Mutating a nanobody against a bacterial DUF6572 protein

A lone lysine supplied the only positive charge in a helical patch of acidic, polar and hydrophobic residues on the target, a bacterial DUF6572 domain-containing protein. The binder was a nanobody (VHH) of 120 residues, numbered here sequentially along the chain and not by an antibody convention. Every structure and outcome described below was predicted by computation, and none was measured.

Target sequence: MSLDNTRIIDAVGIEAATGCTVLTITDHWDWEDEHTHLLALQEKLNSYFEFVESGQLAETRPGVSKGRVRINVVSRFPMPSVGRDLISKASDVARQIDIEVTTEHYAGSAPLQ

Starting nanobody: QVQLQESGGGLVQAGGSLRLSCAASGSISSFNAIDWDRQAPGKQRELVATIASDGSTDYADSVKGRFTISRDNAKNTVYLQMNSLKPEDTAVYYCNAYLLTPGARFLRYWGQGTQVTVSS

Predicted structure:
Amino acid sequence: MSLDNTRIIDAVGIEAATGCTVLTITDHWDWEDEHTHLLALQEKLNSYFEFVESGQLAETRPGVSKGRVRINVVSRFPMPSVGRDLISKASDVARQIDIEVTTEHYAGSAPLQ
Amino acid sequence: QVQLQESGGGLVQAGGSLRLSCAASGSISSFNAIDWDRQAPGKQRELVATIASDGSTDYADSVKGRFTISRDNAKNTVYLQMNSLKPEDTAVYYCNAYLLTPGARFLRYWGQGTQVTVSS
Repeated sequence: MSLDNTRIIDAVGIEAATGCTVLTITDHWDWEDEHTHLLALQEKLNSYFEFVESGQLAETRPGVSKGRVRINVVSRFPMPSVGRDLISKASDVARQIDIEVTTEHYAGSAPLQ
Repeated sequence: QVQLQESGGGLVQAGGSLRLSCAASGSISSFNAIDWDRQAPGKQRELVATIASDGSTDYADSVKGRFTISRDNAKNTVYLQMNSLKPEDTAVYYCNAYLLTPGARFLRYWGQGTQVTVSS
């Protein structure tokens, strides 16, 4: 459930092209209250780091023990520079524990291709 | 628990200089990064400058060449030297500190801000 509950893993999946385990953070909040938004993202990222480092991910998906793990933050609204900076600093930290952090913006329905 | 306190803001004429200080209640040498951001009325908060634990720095394009971030580990203080100030630099300036704690917990600390007002 987005940033309303920072202790929940919003989605877990496998990226078919890479075999990477992807943990998705959904971020539906606008940026009118930047301080609260940054705090919620920080807490959510820490919950995801703990989910991976505690072994809970491995229990949920046996056989994922040494695969790559990526946390993908999917934002409804464009992330401002302070938000991108928070993610960049969190990404630097995550690489020290072999986790990749990425972002993408999803504003609505994608056109058919 | 780390607390950050900004100071050094005030009213200054365009073309002038100010030095902002960010004093920390704990050792700043343990932080992975410390930065300054700013927010003008009705605008989004924007990153101004950052200094990493290895001493490397980076700046927003709008302030590059005019602003310098530095730190004094002995005084647990980070500075923002602001030269050639413009009315567009008018904002509340905040310092932030980032830390990875044992157990893979990422933390951000921030201060309450200091007002900088640049008159034309």

Each design was made by mutating the working design, meaning the best one so far, and was then compared with it.

1. Y98E and L100N, both in the nanobody's CDR3 loop, were together predicted to impair binding. They exchanged an aromatic ring and an aliphatic side chain for an acid and a small amide, making the loop more polar. Neither this design nor the starting nanobody could be placed reliably on the target, so no contact explained the difference. The starting nanobody remained the working design.

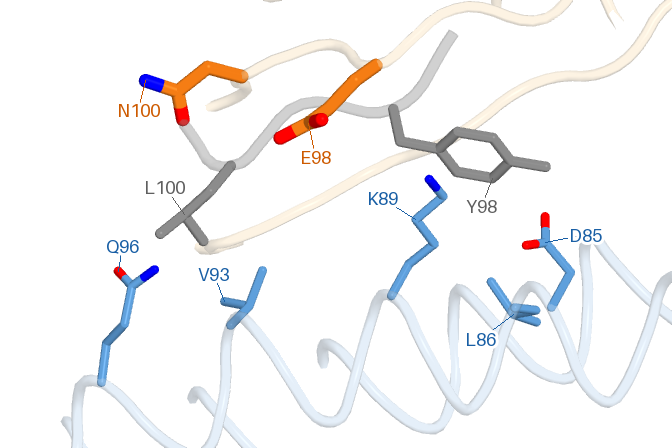
Y98E and L100N, with old side chains in gray, new ones in orange, and target Asp85, Leu86, Lys89, Val93 and Gln96 in blue. Throughout, dashed lines are the polar contacts of just the one model drawn; the discussion ignores those that don't recur across predictions.

2. D35N, in CDR1, gave a poorer predicted binder. Asparagine kept roughly the size and shape of aspartate while removing its negative charge. The nanobody's position was uncertain both before and after, leaving the cause unknown, and the mutation was dropped.

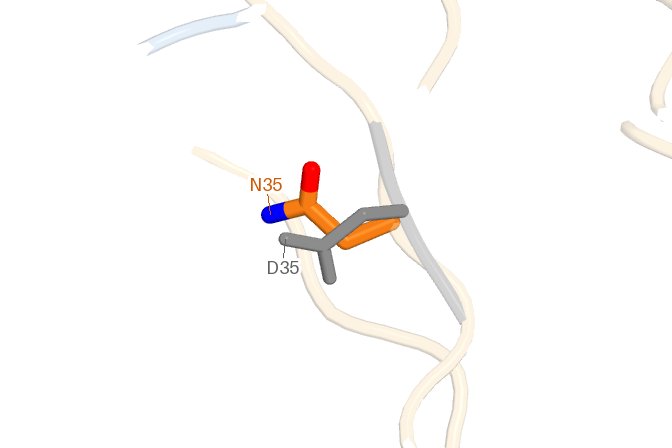
D35N, with the earlier binder laid onto the new pose and no target residue near enough to draw.

3. The CDR3 pair Y98F and F106I was predicted to weaken binding. One mutation removed a hydroxyl group, and the other replaced a flat ring with a branched aliphatic side chain. There was again no dependable model of the complex, and the effects of the two could not be separated. Neither was kept.

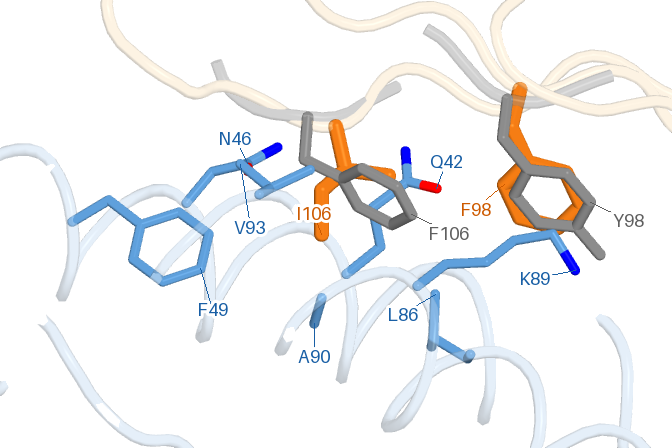
Y98F and F106I, shown with target residues including Phe49, Leu86, Lys89 and Val93.

4. P102S and R108T, also in CDR3, were predicted to improve binding greatly. The nanobody now took up a well-defined position, in which its Thr108 lay against target Gln42 and formed a hydrogen bond with it, while its Ser102 made no lasting contact. A short hydroxyl-bearing side chain may have suited the glutamine amide better than a long, charged arginine, and removing proline may have freed the loop's backbone. Neither mutation was tested alone, so the credit belonged to the pair. Both entered the working design.

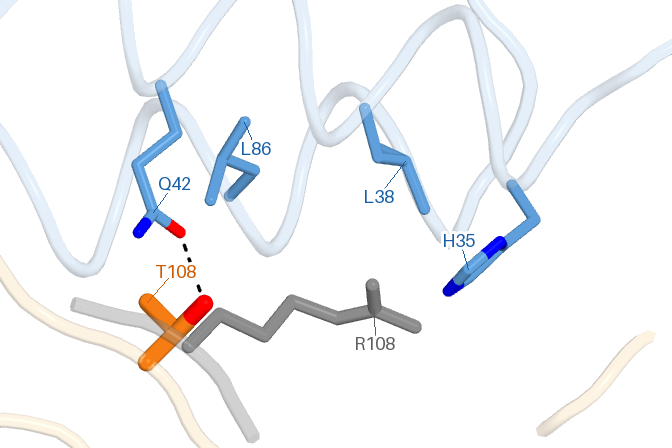
R108T, shown with target His35, Leu38, Gln42 and Leu86.

5. Combining Y98D with L100M produced a far poorer predicted binder. In the working design, binder Tyr98 rested against target Lys89, Asp92 and Val93 and was hydrogen-bonded to Asp92, while binder Leu100 lay against target Val93, Gln96 and Ile97. The mutant had no reliable placement. Aspartate would have removed the ring and brought a negative charge toward Asp92, although the more flexible methionine may also have contributed. The pair was discarded.

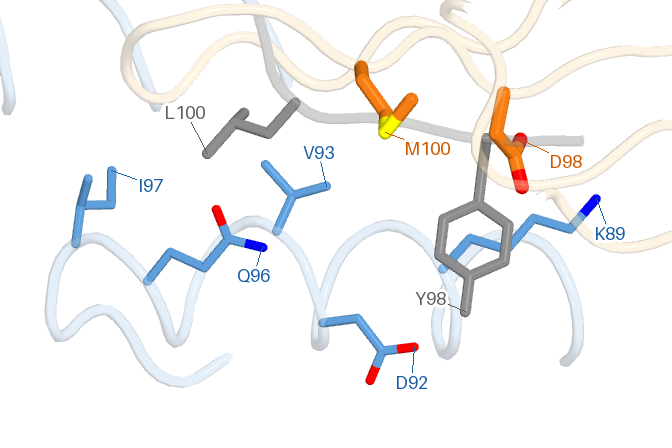
Y98D and L100M beside target Lys89, Asp92, Val93, Gln96 and Ile97.

6. The adjacent CDR3 mutations A104L and R105Q were predicted to be strongly deleterious. Binder Ala104 had sat against target Glu53, and binder Arg105 had only grazed target Asn46. After the change, the complex was no longer well defined. Leucine may have been too large for the alanine's place, or losing a positive charge may have mattered near an acidic surface. The working design stayed as it was.

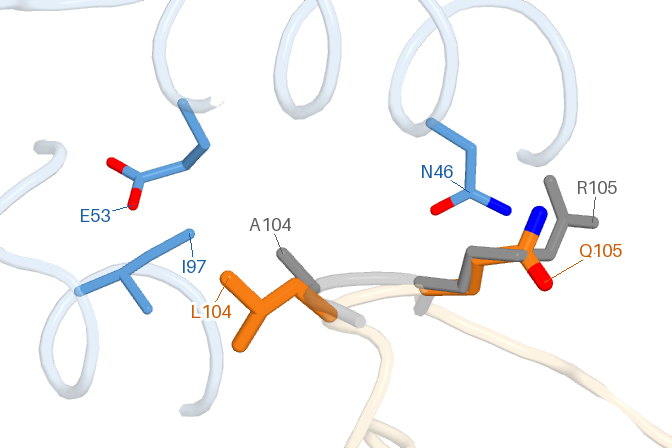
A104L and R105Q, shown with target Asn46, Glu53 and Ile97.

7. F106V was predicted to weaken binding severely and was rejected. Binder Phe106 had nestled among target Gln42, Phe49, Leu86, Lys89, Ala90 and Val93, with its backbone hydrogen-bonded to target Asn46. With valine, no trustworthy arrangement emerged. Valine preserved the hydrophobic character, so the likely problem was size and shape: a short, branched side chain could not span this largely nonpolar surface as the ring had.

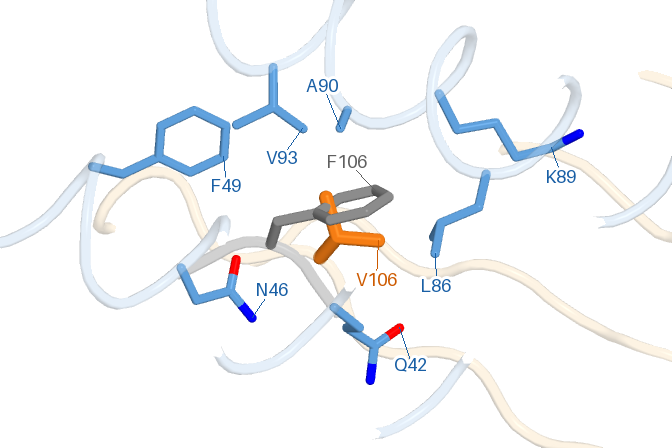
F106V among target Gln42, Asn46, Phe49, Leu86, Lys89, Ala90 and Val93.

8. The design carrying Y98S and L99I was a much poorer predicted binder. It lacked a settled position on the target and was set aside. Serine retained a hydroxyl but was probably too short to reach target Asp92 or to cover Lys89 and Val93 as binder Tyr98 had. Binder Leu99 had merely brushed Val93, which made the tyrosine the likelier source of the loss, though an effect of isoleucine on loop shape could not be excluded.

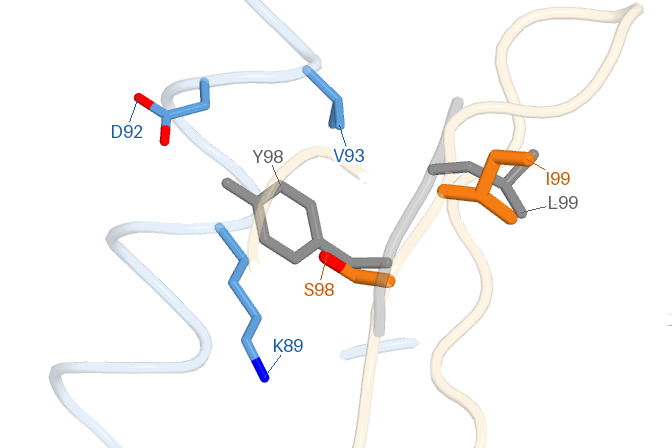
Y98S and L99I beside target Lys89, Asp92 and Val93.

9. A104I was predicted to impair binding greatly and was not kept. The alanine's methyl group had fitted beside target Glu53, whereas the isoleucine design could not be positioned with confidence. Because binder Arg105 was unchanged this time, replacing the alanine was by itself enough to cause a large loss. The position seemed to have little room for extra bulk.

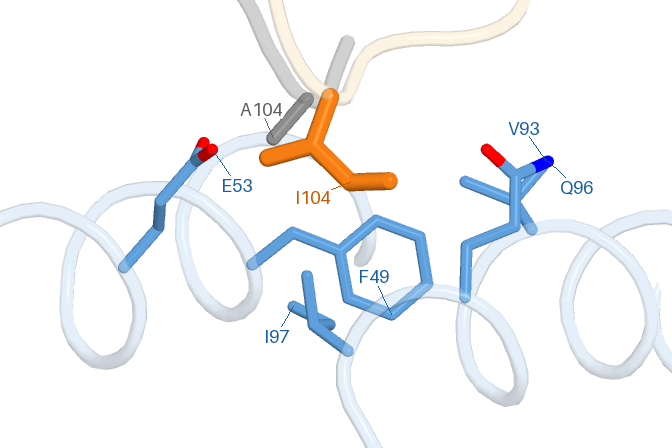
A104I, shown with target Phe49, Glu53, Val93, Gln96 and Ile97.

10. L100Y proved strongly deleterious to predicted binding. Binder Leu100 had met target Val93, Gln96 and Ile97, a mostly aliphatic surface well matched to leucine. Tyrosine left the binding mode unresolved, perhaps because its longer, rigid ring and polar tip could not fit the same space. Leucine was retained.

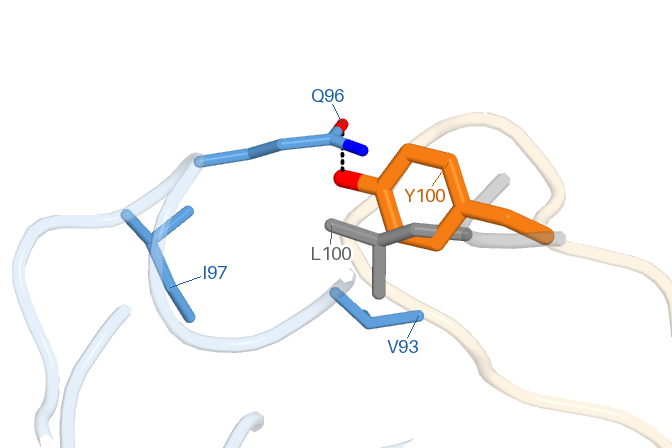
L100Y beside target Val93, Gln96 and Ile97.

11. Y98R was predicted to weaken binding. The complex stayed well defined, with binder Arg98 lying along target Lys89 and forming a salt bridge with Asp92, but the tyrosine's packing against Asp92 and Val93 was gone. Elsewhere, binder Asp35 moved against Lys89 and away from target Asp85, binder Asp37 gained a salt bridge to Lys89, and binder Gln44 met target Ser81, while binder Thr108 lost its packing against target Gln42. The new charge pairs apparently did not repay the lost packing, and tyrosine stayed in the working design.

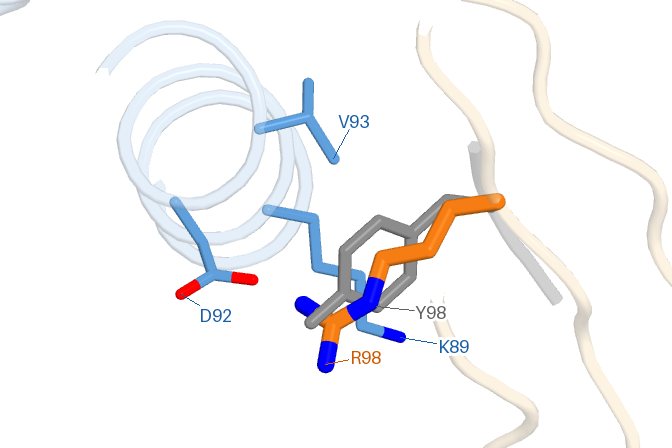
Y98R, shown with target Lys89, Asp92 and Val93.

12. With A104E, the nanobody became a far poorer predicted binder. No dependable complex remained, and the mutation was discarded. Since the alanine had touched target Glu53, a glutamate there could have been repelled by the like charge. However, uncharged isoleucine had also fared badly, as had leucine within a pair, so excess size was the simplest explanation common to all three.

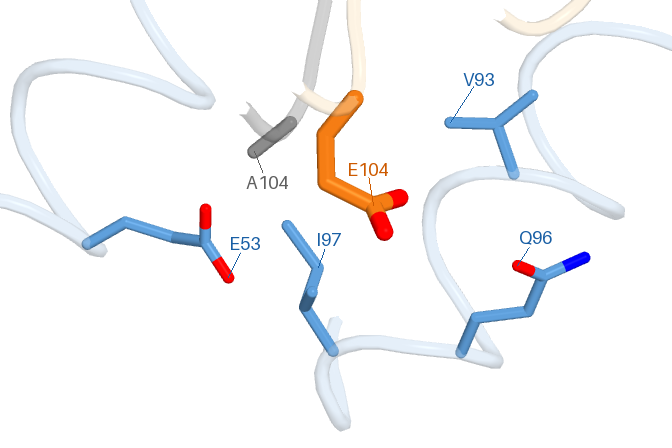
A104E near target Glu53, Val93, Gln96 and Ile97.

13. N32K, in CDR1, was predicted to impair binding severely. Binder Asn32 had rested against target Val93, which the CDR3 residues Tyr98, Leu100 and Phe106 also touched. The lysine design had no clear placement, possibly because a long, charged side chain was hard to accommodate at the edge of this hydrophobic cluster. It was not carried forward.

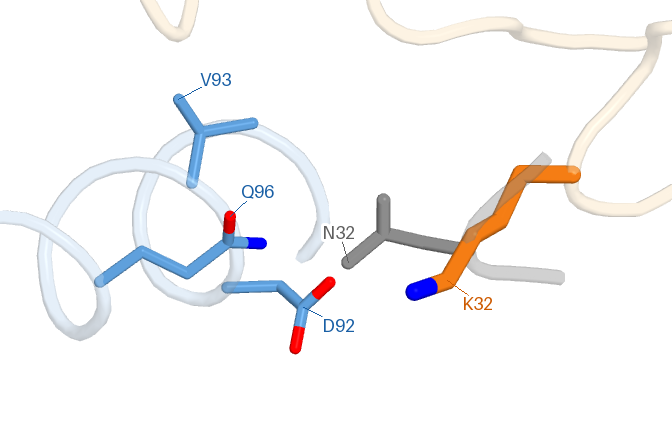
N32K beside target Asp92, Val93 and Gln96.

14. T108L was predicted to be highly deleterious and was rejected. Binder Thr108 had offered target Gln42 both close packing and a hydrogen bond. Leucine was larger and had no side-chain group able to form such a bond, and the nanobody lost its defined position. This suggested a preference for a small polar residue, without showing whether size or polarity mattered more.

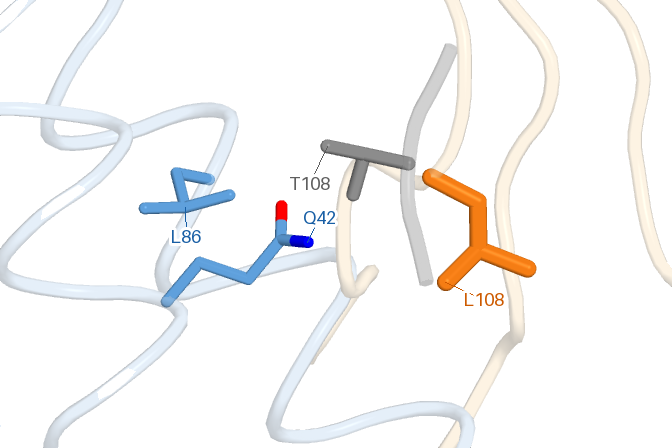
T108L, with the variant laid onto the earlier design's pose beside target Gln42 and Leu86.

15. N32G yielded a much poorer predicted binder. Glycine removed the side chain of a residue that had touched target Val93, and probably loosened CDR1 as well. The resulting complex was uncertain, so asparagine was kept. With both lysine and glycine disfavored, the position appeared to suit a neutral side chain of moderate size.

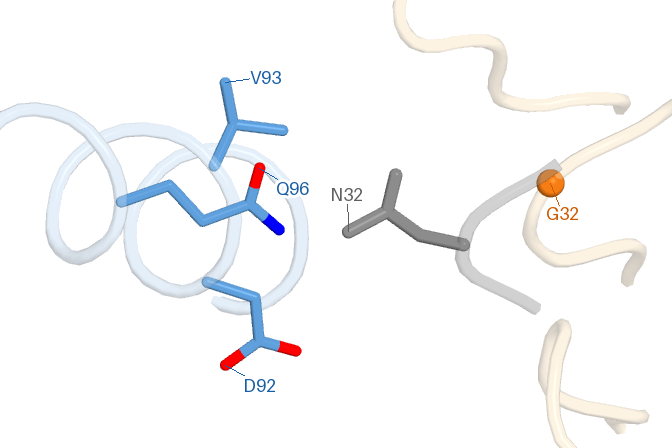
N32G, shown with target Asp92, Val93 and Gln96.

16. F106S was predicted to weaken binding greatly. Small, polar serine offered little to target Phe49, Leu86, Ala90 and Val93, which had surrounded the ring, and no convincing binding mode was found. The backbone could in principle still have bonded to target Asn46 with either serine or valine, so both results pointed to the ring as the likely anchor. Phenylalanine was retained.

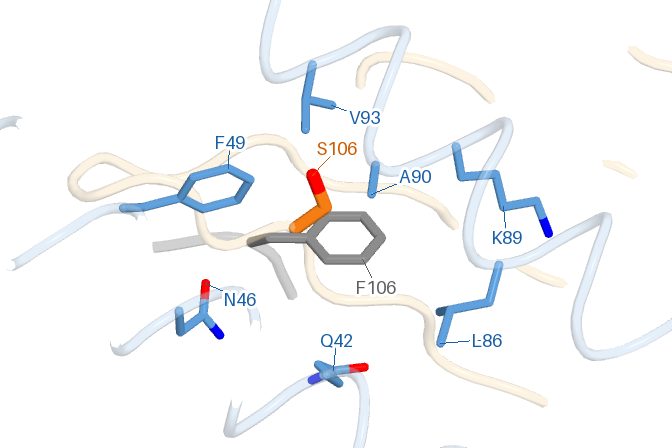
F106S, with the variant laid onto the earlier design's pose among target residues including Asn46, Phe49, Leu86, Ala90 and Val93.

17. T101D, in CDR3, was predicted to strengthen binding and joined the working design. Neither threonine nor aspartate made a persistent contact with the target. The visible gain lay in the nanobody's framework, where Gln44 formed hydrogen bonds to the side chain and backbone of target Ser81. Aspartate may have altered the loop's shape or the tilt of the whole domain, but contacts at the mutated position did not explain the result.

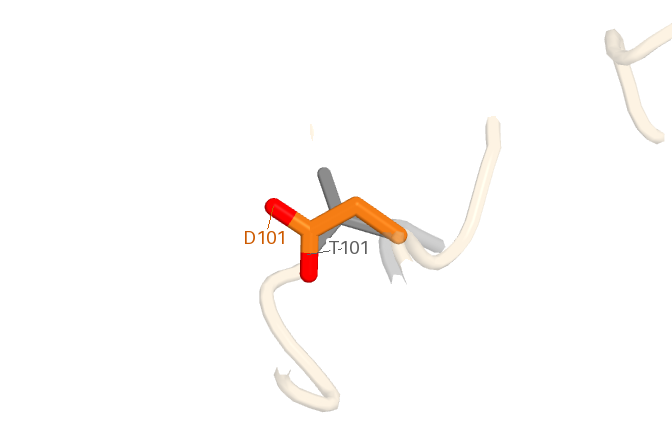
T101D, with no target residue close enough to be drawn.

18. D35N, made on this new working design, was predicted to be beneficial and was kept. Binder Asp35 had formed a salt bridge with target Lys89 but had also lain close to the negative charge of target Asp85. Asn35 touched Lys89 only lightly. The hydrogen bond from binder Gln44 to the backbone of target Ser81 was lost, as was one between the backbone of binder Arg45 and that serine. Relief of charge repulsion plausibly outweighed these losses. The same mutation had been unfavorable in design 2, so its value seemed to depend on the CDR3 mutations acquired since.

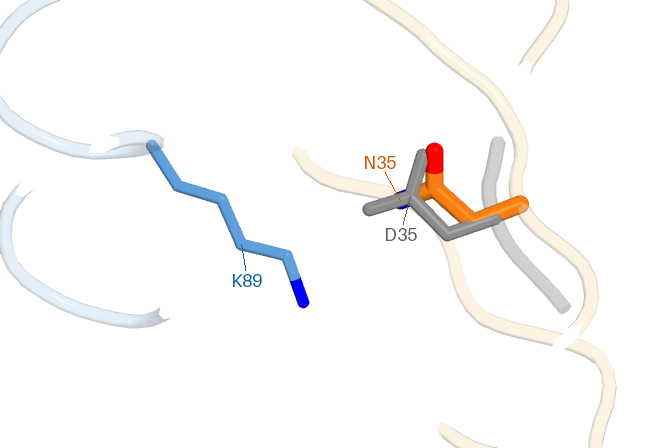
D35N beside target Lys89.

19. L99P and L100I together were predicted to impair binding greatly. Binder Leu99 had made only glancing contact with target Val93, whereas binder Leu100 had lain against Val93, Gln96 and Ile97. The mutant could not be placed reliably. Proline may have distorted the CDR3 backbone, and isoleucine, which branches closer to the backbone than leucine, may have fitted the surface less well. Their effects were not separated, and neither was adopted.

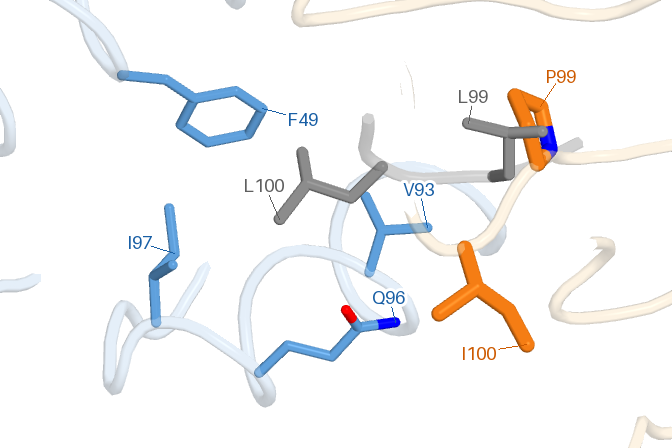
L99P and L100I, with the variant laid onto the earlier design's pose near target Phe49, Val93, Gln96 and Ile97.

Design 18 was the best overall. It carried D35N, T101D, P102S and R108T, had a confidently modelled interface, and was a far better predicted binder than the starting nanobody.

Final nanobody: QVQLQESGGGLVQAGGSLRLSCAASGSISSFNAINWDRQAPGKQRELVATIASDGSTDYADSVKGRFTISRDNAKNTVYLQMNSLKPEDTAVYYCNAYLLDSGARFLTYWGQGTQVTVSS

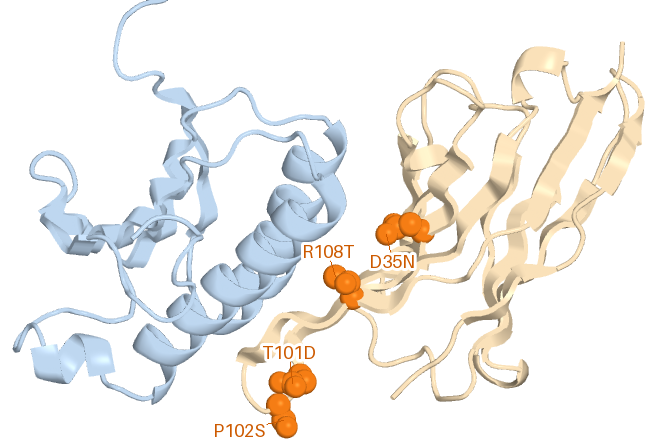
The whole final complex, with the target in pale blue, the binder in pale orange, and the side chains that differ from the start as orange spheres.

The predictions favored a binder that covered the hydrophobic surface around target Val93 with three CDR3 side chains. Phe106 supplied a large ring against target Phe49, Leu86, Lys89 and Ala90, and its backbone was hydrogen-bonded to Gln42 and Asn46. Binder Tyr98 combined aromatic packing with a hydrogen bond to target Asp92, and binder Leu100 provided an aliphatic partner for target Gln96 and Ile97.

Around this core, the predictions favored compact residues: alanine at binder position 104 beside target Glu53, and asparagine at position 32, which in the final model touched Val93 and was hydrogen-bonded to Gln96. Binder Asn96 and Gln44 added hydrogen bonds to target Lys89 and Ser81, respectively, and binder Arg105 lay against target Asn46, though none of the three was tested alone. The nanobody's Asn35, Asp101 and paired Ser102 and Thr108 were also favored, despite not being among the final model's main contacts.

The predictions disfavored shrinking binder Phe106, trading the ring of Tyr98 for a charge, enlarging Ala104, and placing tyrosine at position 100, leucine at 108, or lysine or glycine at 32. Once the interface was established, they also favored a neutral amide over an acid at binder position 35, near target Asp85, even at the cost of a salt bridge. Binder Asp37 remained close to that same target aspartate, and the effect of neutralizing it was not tested.